The target is the LPS export ABC transporter periplasmic protein LptC.

Target sequence: MATFSIERFDAQGRPTARLMGEKLRHYPDTDETEIDTVRLIATGEDGRITHATARRAVALGDGTQVRLEGGAKVVSTGAEGDVVQIEGERLIAYLKERRMVADQPVRVRQGGSEFQADALDFDQTQGQLLLHGRVQARLQPRLAPAPRKPG

Starting minibinder: MSEFVLEKSPDSALGPGGHREFFERMREHEEAIEALRAEIRRHGLREAEVFFRDPDDPDVWYRVRVTRR

Structure prediction before any mutation:
């Protein structure tokens, strides 16, 4: 079994993105590229690091859309350590619009809290994450001080 | 709809410095991967890699690597 990686570098030799997978196949009739066991890592200019994994990725040849399937997970960590995690069976990235959509049940974790919903729409340009459809939240409980004994 | 979770715009793993131009090079990546796989098979190598510059942006370059198990 063989794996591949593709790394993209800037003028200072710093890696800005890395894609790894086990197979890569192009389908000429639909102009789609399929990648098995995909892992993506990207670093934003502000130091935010985003990891994405899935059993499969399908990219359109015009570079406008990538679909993660078979169990997709995205973890984004800010330079100060803030973490957002998104999981679902399928996530679709619209690259020109900088937007990500889940059209099937999804789970989001942020700051120890967990959210579940039927769908997700993330607009990266406005920093908005919208959950809709039977939204449920499980908030991280605060630790309370132990009671003092009466004197 | 019941809940908003708003955060600063994090980079998407699928789209940060990897704009459409990154994925437009996917065919070049495919060709490199297939050539590297052929070299690995022909010479019994464990791994092989190639570097190339983005033809439209001299400040961007790529490393494509294939590893056999």
């Amino acid at each position: 079994m063989a794996t591949f990686s593709i790394e993209r570098f800037d003028a200072q030799g710093r890696p800005t993105a890395r894609l790894m997978g086990e197979k890569l196949r192009h389908y000429p009739d639909t102009d789609e590229t399929e990648i098995d066991t995909v892992r993506l890592i990207a670093t934003g200019e502000d130091g935010r690091i985003t990891h994405a994994t899935a059993r499969r990725a399908v990219a359109l040849g015009d570079g406008t859309q990538v679909r993660l399937e078979g169990g997709a997970k995205v973890v984004s960590t800010g330079a100060e350590g803030d973490v957002v995690q998104i999981e679902g069976e399928r996530l679709i990235a619209y690259l020109k619009e900088r937007r990500m959509v889940a059209d099937q049940p999804v789970r989001v974790r942020q700051g120890g809290s967990e959210f579940q919903a039927d769908a997700l729409d993330f607009d990266q340009t406005q920093g908005q994450l919208l959950l809709h459809g039977r939204v449920q939240a499980r908030l991280q409980p605060r630790l309370a001080p132990a009671p003092r004994k009466p004197g | 709809m019941s809940e908003f979770v708003l955060e600063k715009s994090p980079d998407s793993a699928l789209g940060p410095g990897g704009h459409r131009e990154f994925f437009e090079r996917m065919r070049e990546h495919e060709e490199a991967i297939e050539a590297l796989r052929a070299e690995i098979r022909r010479h019994g190598l464990r791994e092989a890699e190639v570097f190339f510059r983005d033809p439209d942006d001299p400040d961007v370059w790529y490393r494509v690597r294939v590893t056999r198990r």

All structures and outcomes here are computed predictions, and none comes from an experiment.

Is the variant with arginine 69 to asparagine predicted to bind more strongly or more weakly than the starting design? More strongly, so it is kept. The binder's last residue still pairs with the backbone of target Met1, and trades side-chain packing there for another hydrogen bond, which may secure the end of the neighbouring strand.

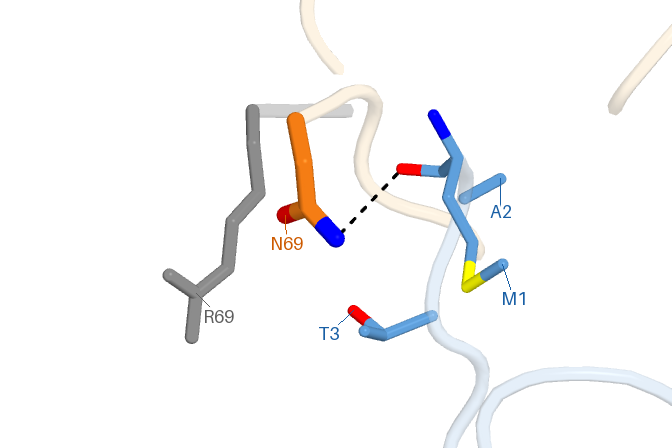
Arginine 69 to asparagine by target Met1, Ala2 and Thr3, with the old side chain gray, the new one orange and the target blue. Each close-up shows one of several predicted models, with close polar atoms joined by dashes; the text counts only contacts that most of the models share.

Does serine 2 to glycine, with leucine 6 to tyrosine, help or harm predicted binding? It harms it, and neither is kept. Both positions retain their backbone bonds, but the bulkier tyrosine leaves target Phe115 for Gln110, and binder Met1 lets go of target Val135. Glycine's flexibility may loosen that end, though either replacement could be responsible.

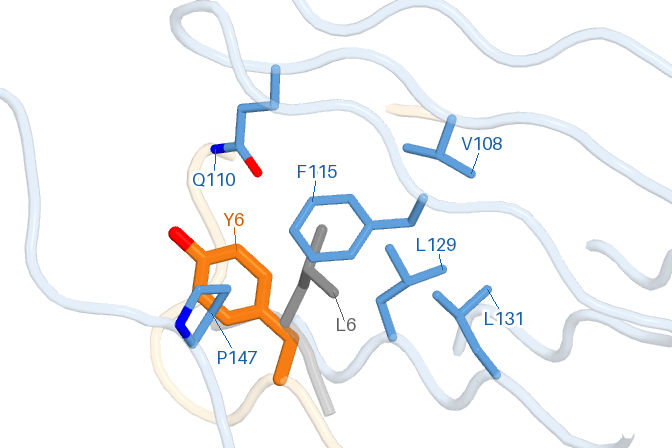
Leucine 6 to tyrosine among target Gln110, Phe115 and Leu129.

Could glutamate 3 to valine, arginine 37 to histidine and arginine 63 to leucine cost the binder some grip? Yes, the modelled grip loosens, and all are dropped. Leucine cannot keep Arg63's salt bridge to target Glu7, and contact with target Phe9 goes too. Valine gives up target His132, while position 37 hardly reaches the target either way.

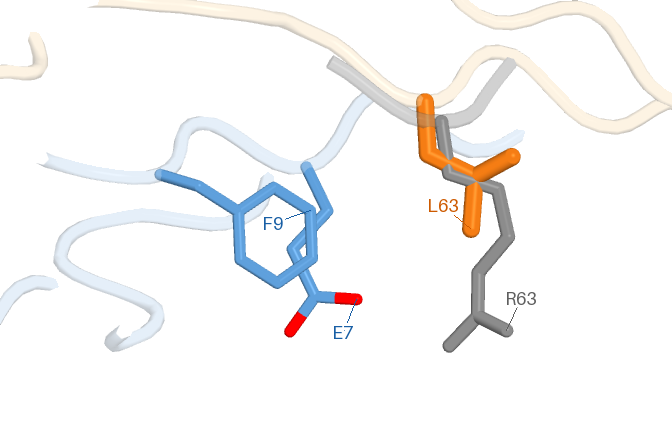
Arginine 63 to leucine opposite target Glu7 and Phe9.

Is the tryptophan 61 to phenylalanine variant a stronger predicted binder? No, it does about as well, so tryptophan stays. In the binder's third strand, either residue pairs with the backbone of target Phe9 and rests against it, suggesting that the smaller ring suffices.

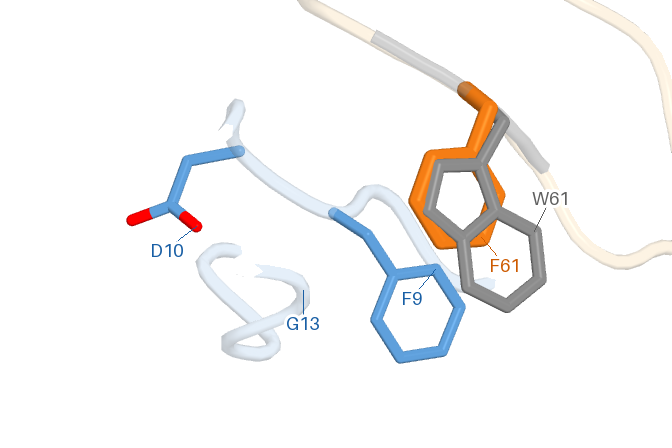
Tryptophan 61 to phenylalanine near target Phe9 and Gly13.

Would one anticipate weaker binding from aspartate 11 to methionine, phenylalanine 23 to tyrosine and tyrosine 62 to serine? Yes, far weaker binding is predicted, and the variant is discarded. Methionine finds the target's hydrophobic Val84, Ile86 and Phe122, and position 23 keeps its partners. Serine, however, largely loses the contact that binder Tyr62 makes with target Arg8, a plausible but unisolated cause.

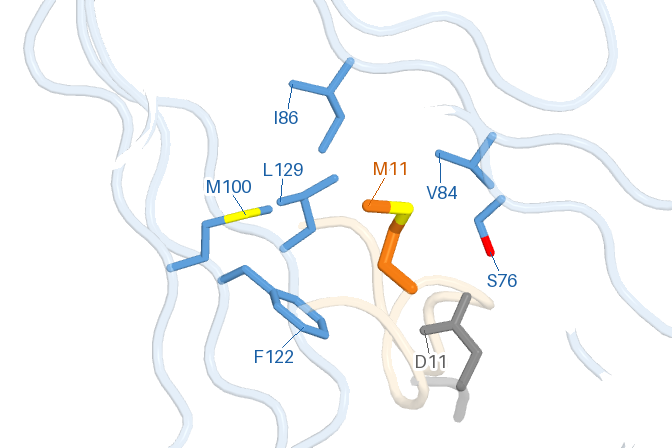
Aspartate 11 to methionine near target Val84, Ile86 and Phe122, with the old binder laid onto the new pose.

Is the variant with glutamate 24 to lysine and isoleucine 33 to valine stronger or weaker than the best design so far? Stronger, by prediction, and both carry forward. On the binder's helix, lysine reaches target Asp62, where glutamate has no lasting contact, and positive charge should suit that acidic neighbour. Valine keeps target Phe4 and adds target Leu24.

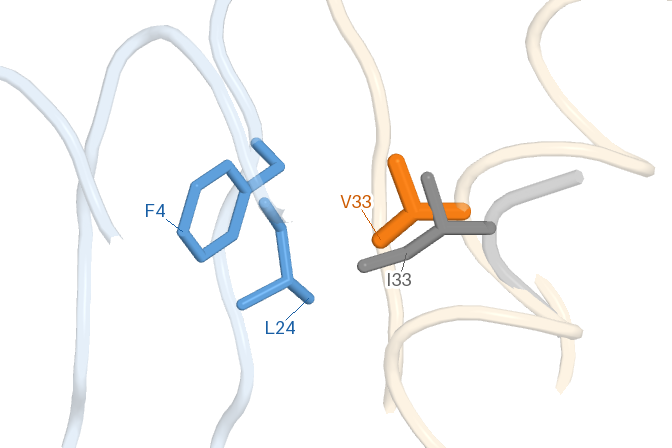
Isoleucine 33 to valine beside target Phe4 and Leu24.

Plainly, do serine 9 to tryptophan, alanine 13 to histidine and glutamate 30 to tyrosine help or harm? They help predicted binding, and all are kept. Where serine only grazes the target, tryptophan spreads from the binder's loop across target Val84, Val108, Gln110, Phe122 and Leu129. Covering this mostly hydrophobic patch probably contributes, but histidine also adds a hydrogen bond to target Asp46. Tyrosine keeps glutamate's partners.

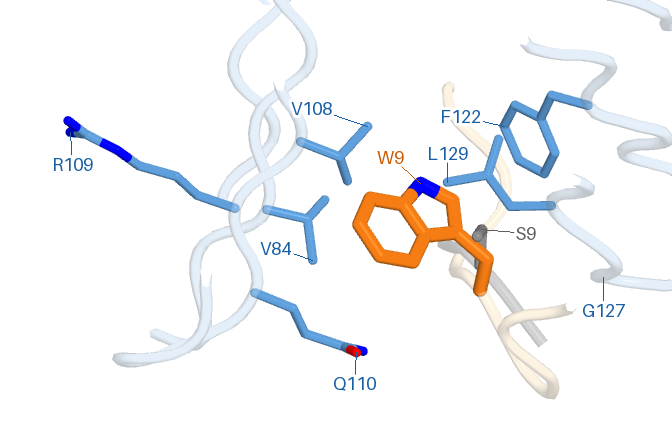
Serine 9 to tryptophan among target Val84, Val108, Phe122 and Leu129.

Could serine 12 to proline, phenylalanine 23 to glutamate and arginine 27 to glutamate loosen the binder's hold? Yes, the predicted hold weakens greatly, and none is kept. The variant cannot be placed reliably, so only the old contacts offer clues. Binder Phe23 sits against target Leu40, Val66 and Leu95, likely a poor home for a charge. Proline may also disturb Ser12's bonds to target Thr50 and Gln124.

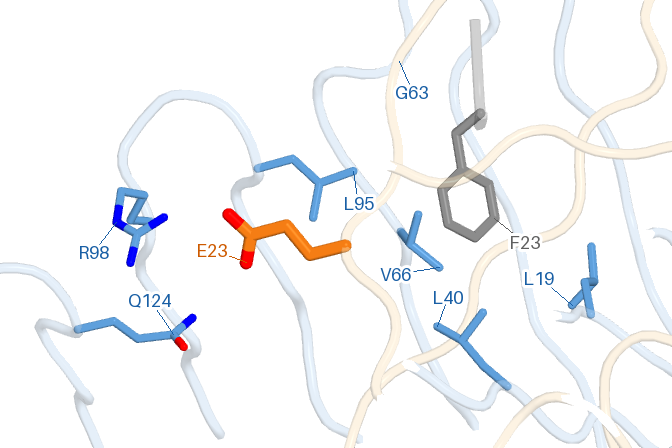
Phenylalanine 23 to glutamate near target Leu40, Val66 and Leu95, with the variant laid onto the earlier pose.

Does aspartate 59 to phenylalanine, with arginine 63 to lysine, make a stronger binder? No, it is predicted to be far weaker and is dropped. Both positions keep their contacts, including the salt bridge to target Glu7. Binder Met1 and Glu7 lose bonds to target Val135 and Gln128, but the local contacts do not explain so large a fall.

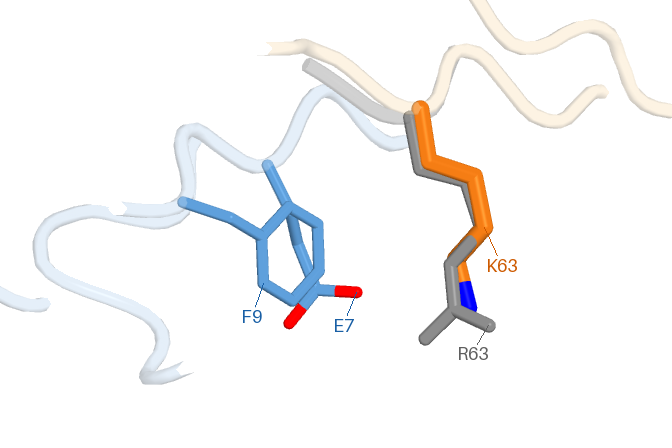
Arginine 63 to lysine opposite target Glu7 and Phe9.

Would one expect glutamate 34 to aspartate to bind less well than the best design so far? Yes, much weaker binding is expected, so glutamate stays. The shorter helix side chain loses only a faint touch on target Leu24, while binder Arg20 loses contacts elsewhere. Neither clearly accounts for the size of the effect.

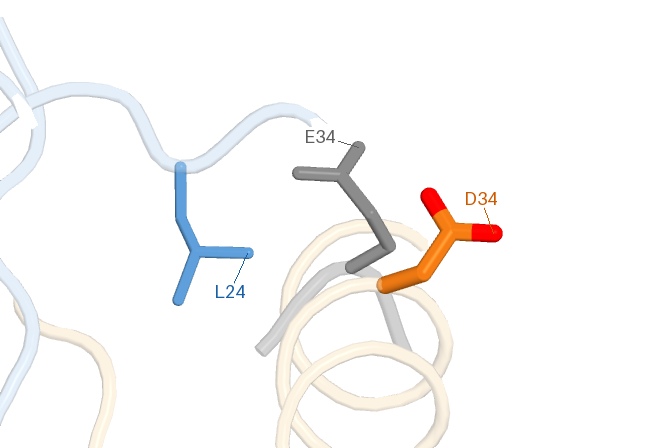
Glutamate 34 to aspartate near target Leu24.

Is the variant with aspartate 11 to alanine, arginine 20 to asparagine and arginine 37 to glutamine stronger or weaker? It is computed to be weaker and is set aside. Alanine forfeits a salt bridge to target Arg98, and neighbouring binder Ser12 loses its bonds to target Thr50 and Gln124, suggesting an unsettled loop. Asparagine also loses Arg20's contacts, so no single cause stands out.

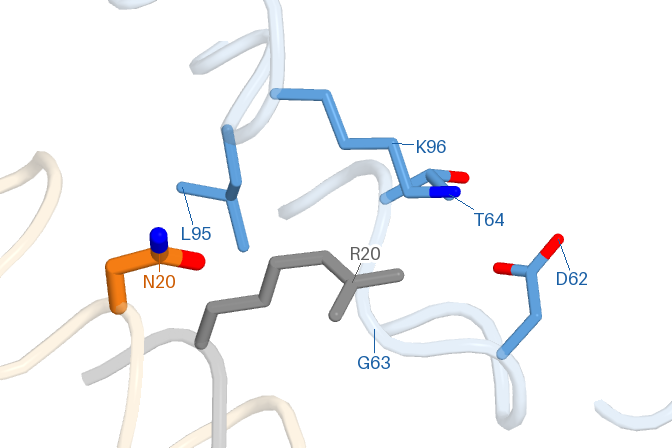
Arginine 20 to asparagine near target Asp62, Leu95 and Lys96.

Do arginine 20 to proline and asparagine 69 to threonine help or harm predicted binding? Neither, really, and the design stays as it is. Proline gives up the bond to the backbone of target Asp62, while threonine keeps the bonds to target Met1 and also touches Ala2. Binder Arg20's contacts appear dispensable, unless threonine compensates.

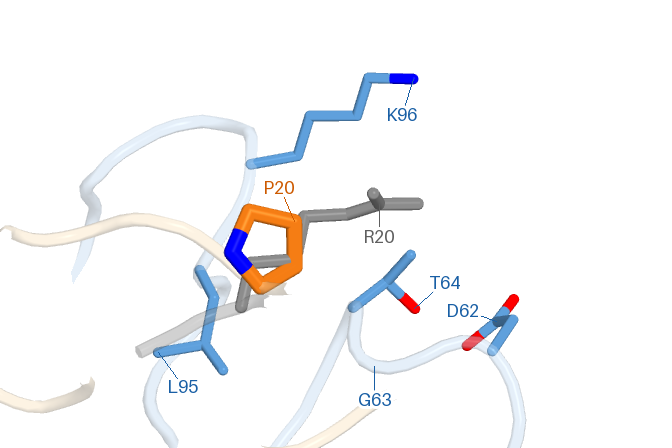
Arginine 20 to proline near target Asp62, Gly63 and Leu95.

Could leucine 6 to lysine cost some grip? No, the modelled grip stays about the same, and leucine remains. This first-strand position loses target Phe115 but gains a hydrogen bond to target Gln110, perhaps an even trade. Its backbone pairing with target Leu129 survives.

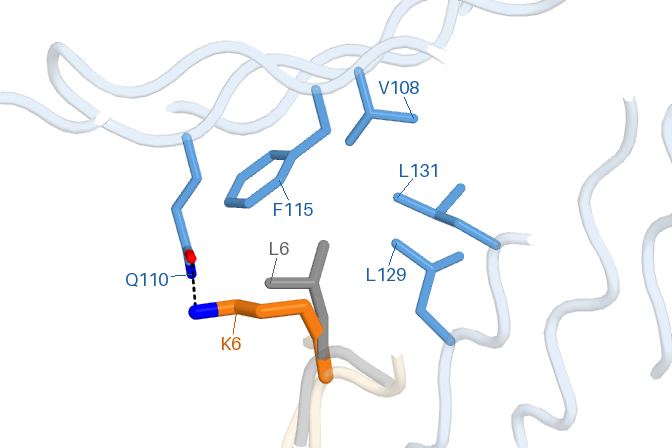
Leucine 6 to lysine among target Gln110, Phe115 and Leu129.

Is the variant with lysine 8 to valine and glutamate 34 to alanine a stronger binder? No, it is predicted to be weaker and is not kept. Valine settles against target Val84 and Phe122 while binder Trp9 loses target Val108 and Gln110, so the two may compete for one patch. Removing binder Glu34 could also matter, given the aspartate result.

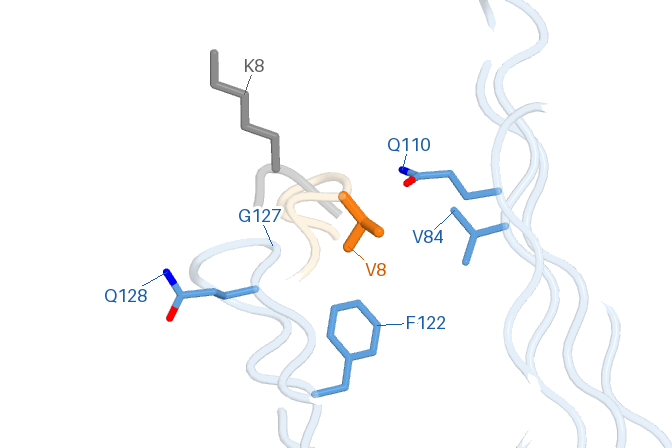
Lysine 8 to valine beside target Val84, Phe122 and Gly127.

Would one anticipate poorer binding from arginine 20 to aspartate, tyrosine 62 to lysine and valine 64 to isoleucine? Yes, far poorer binding is predicted, and all are dropped. No dependable bound structure emerges. Judging from the old contacts, repulsion is possible, since aspartate would lie near target Asp62 and lysine near target Arg8.

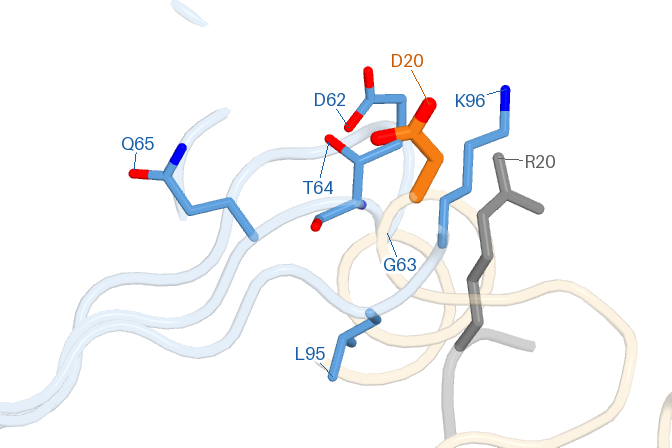
Arginine 20 to aspartate near target Asp62 and Lys96, with the variant laid onto the earlier pose.

Do methionine 1 to tyrosine, tryptophan 9 to glutamine and lysine 24 to leucine give a stronger or weaker binder? A far weaker one is predicted, and none is kept. All three positions lose lasting contact, giving up target Val135, the patch around Phe122, and Asp62. Losing the large tryptophan ring probably contributes, though its share is unknown.

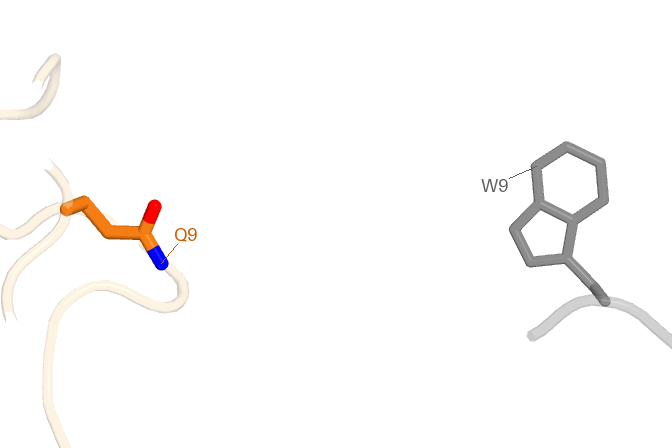
Tryptophan 9 to glutamine, with the old binder laid onto the new pose and no target residue near enough to draw.

Do phenylalanine 4 to leucine, histidine 13 to valine and tyrosine 30 to alanine help or harm? They help predicted binding, and all carry forward. Leucine keeps target Phe115 and adds Val135. Valine lies against target Ser76 and Phe122, and its backbone takes over binder Ser12's bonds to target Thr50 and Gln124. Alanine retains only target Leu24. Together, the smaller side chains may let the strand and loop seat better.

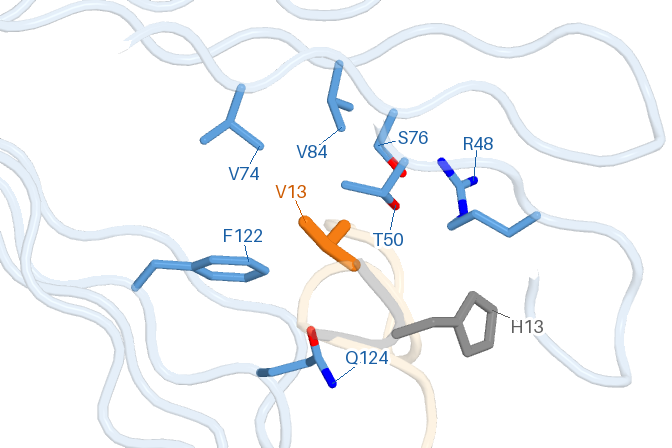
Histidine 13 to valine among target Thr50, Ser76, Phe122 and Gln124.

Could serine 12 to glutamate weaken the binder's grip? No, the predicted grip is about unchanged, and serine stays. Glutamate trades hydrogen bonds with target Asp46 and Arg48 for bonds to the backbone of target Glu45 and Asp46. Their nearby negative charges may cancel any benefit.

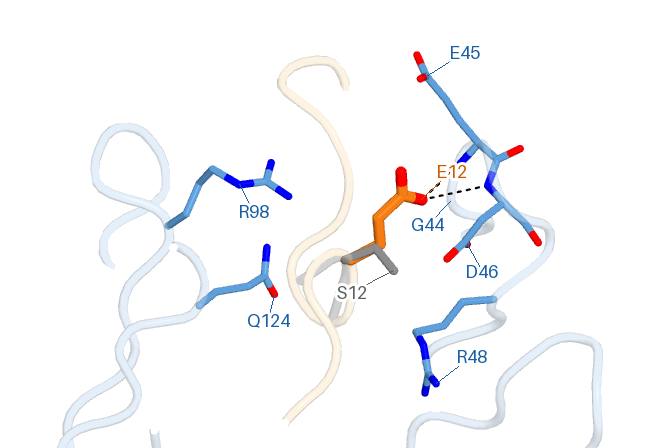
Serine 12 to glutamate by target Glu45, Asp46 and Arg48.

Which design comes out best? The one that adds Leu4, Val13 and Ala30 to the retained Trp9, Lys24, Val33 and Asn69, and it is predicted to bind far better than the start.

Its sequence: MSELVLEKWPDSVLGPGGHREFFKRMREHAEAVEALRAEIRRHGLREAEVFFRDPDDPDVWYRVRVTRN

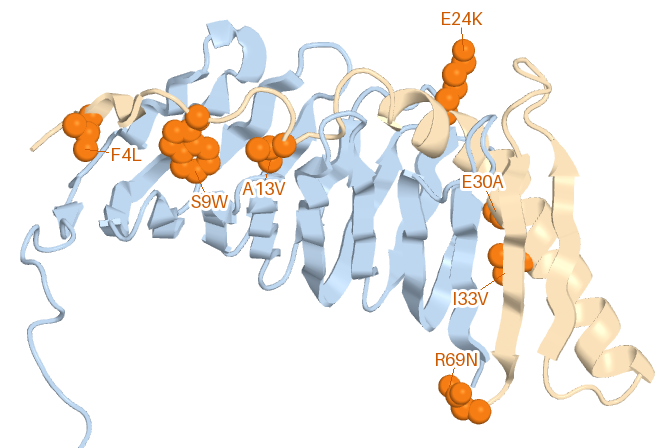
The final complex, with the target pale blue, the binder pale orange and side chains that differ from the start as orange spheres.

What does this target want from a binder? The predictions favor backbone pairing at two sites: binder residues 1 to 9 along target Gly127 to Val135, and binder residues 59 to 69 along target Met1 to Ala11. They favor a large aromatic at binder position 9 for the target's Val84 and Phe122 patch, with compact hydrophobic residues at 4 and 13. On the binder's helix, Phe22, Phe23, Met26 and Val33 cover hydrophobic surface, and Lys24 faces target Asp62. The better designs also keep Tyr62 against target Arg8 and Arg63 against target Glu7. Binder positions 6, 12 and 61 tolerate some change.

The predictions disfavor shortening binder Glu34, for unclear reasons. They also argue against a charge at binder position 23, glutamine at 9, valine at 8, and replacing Tyr62 or Arg63, although those warnings come from variants with several replacements at once.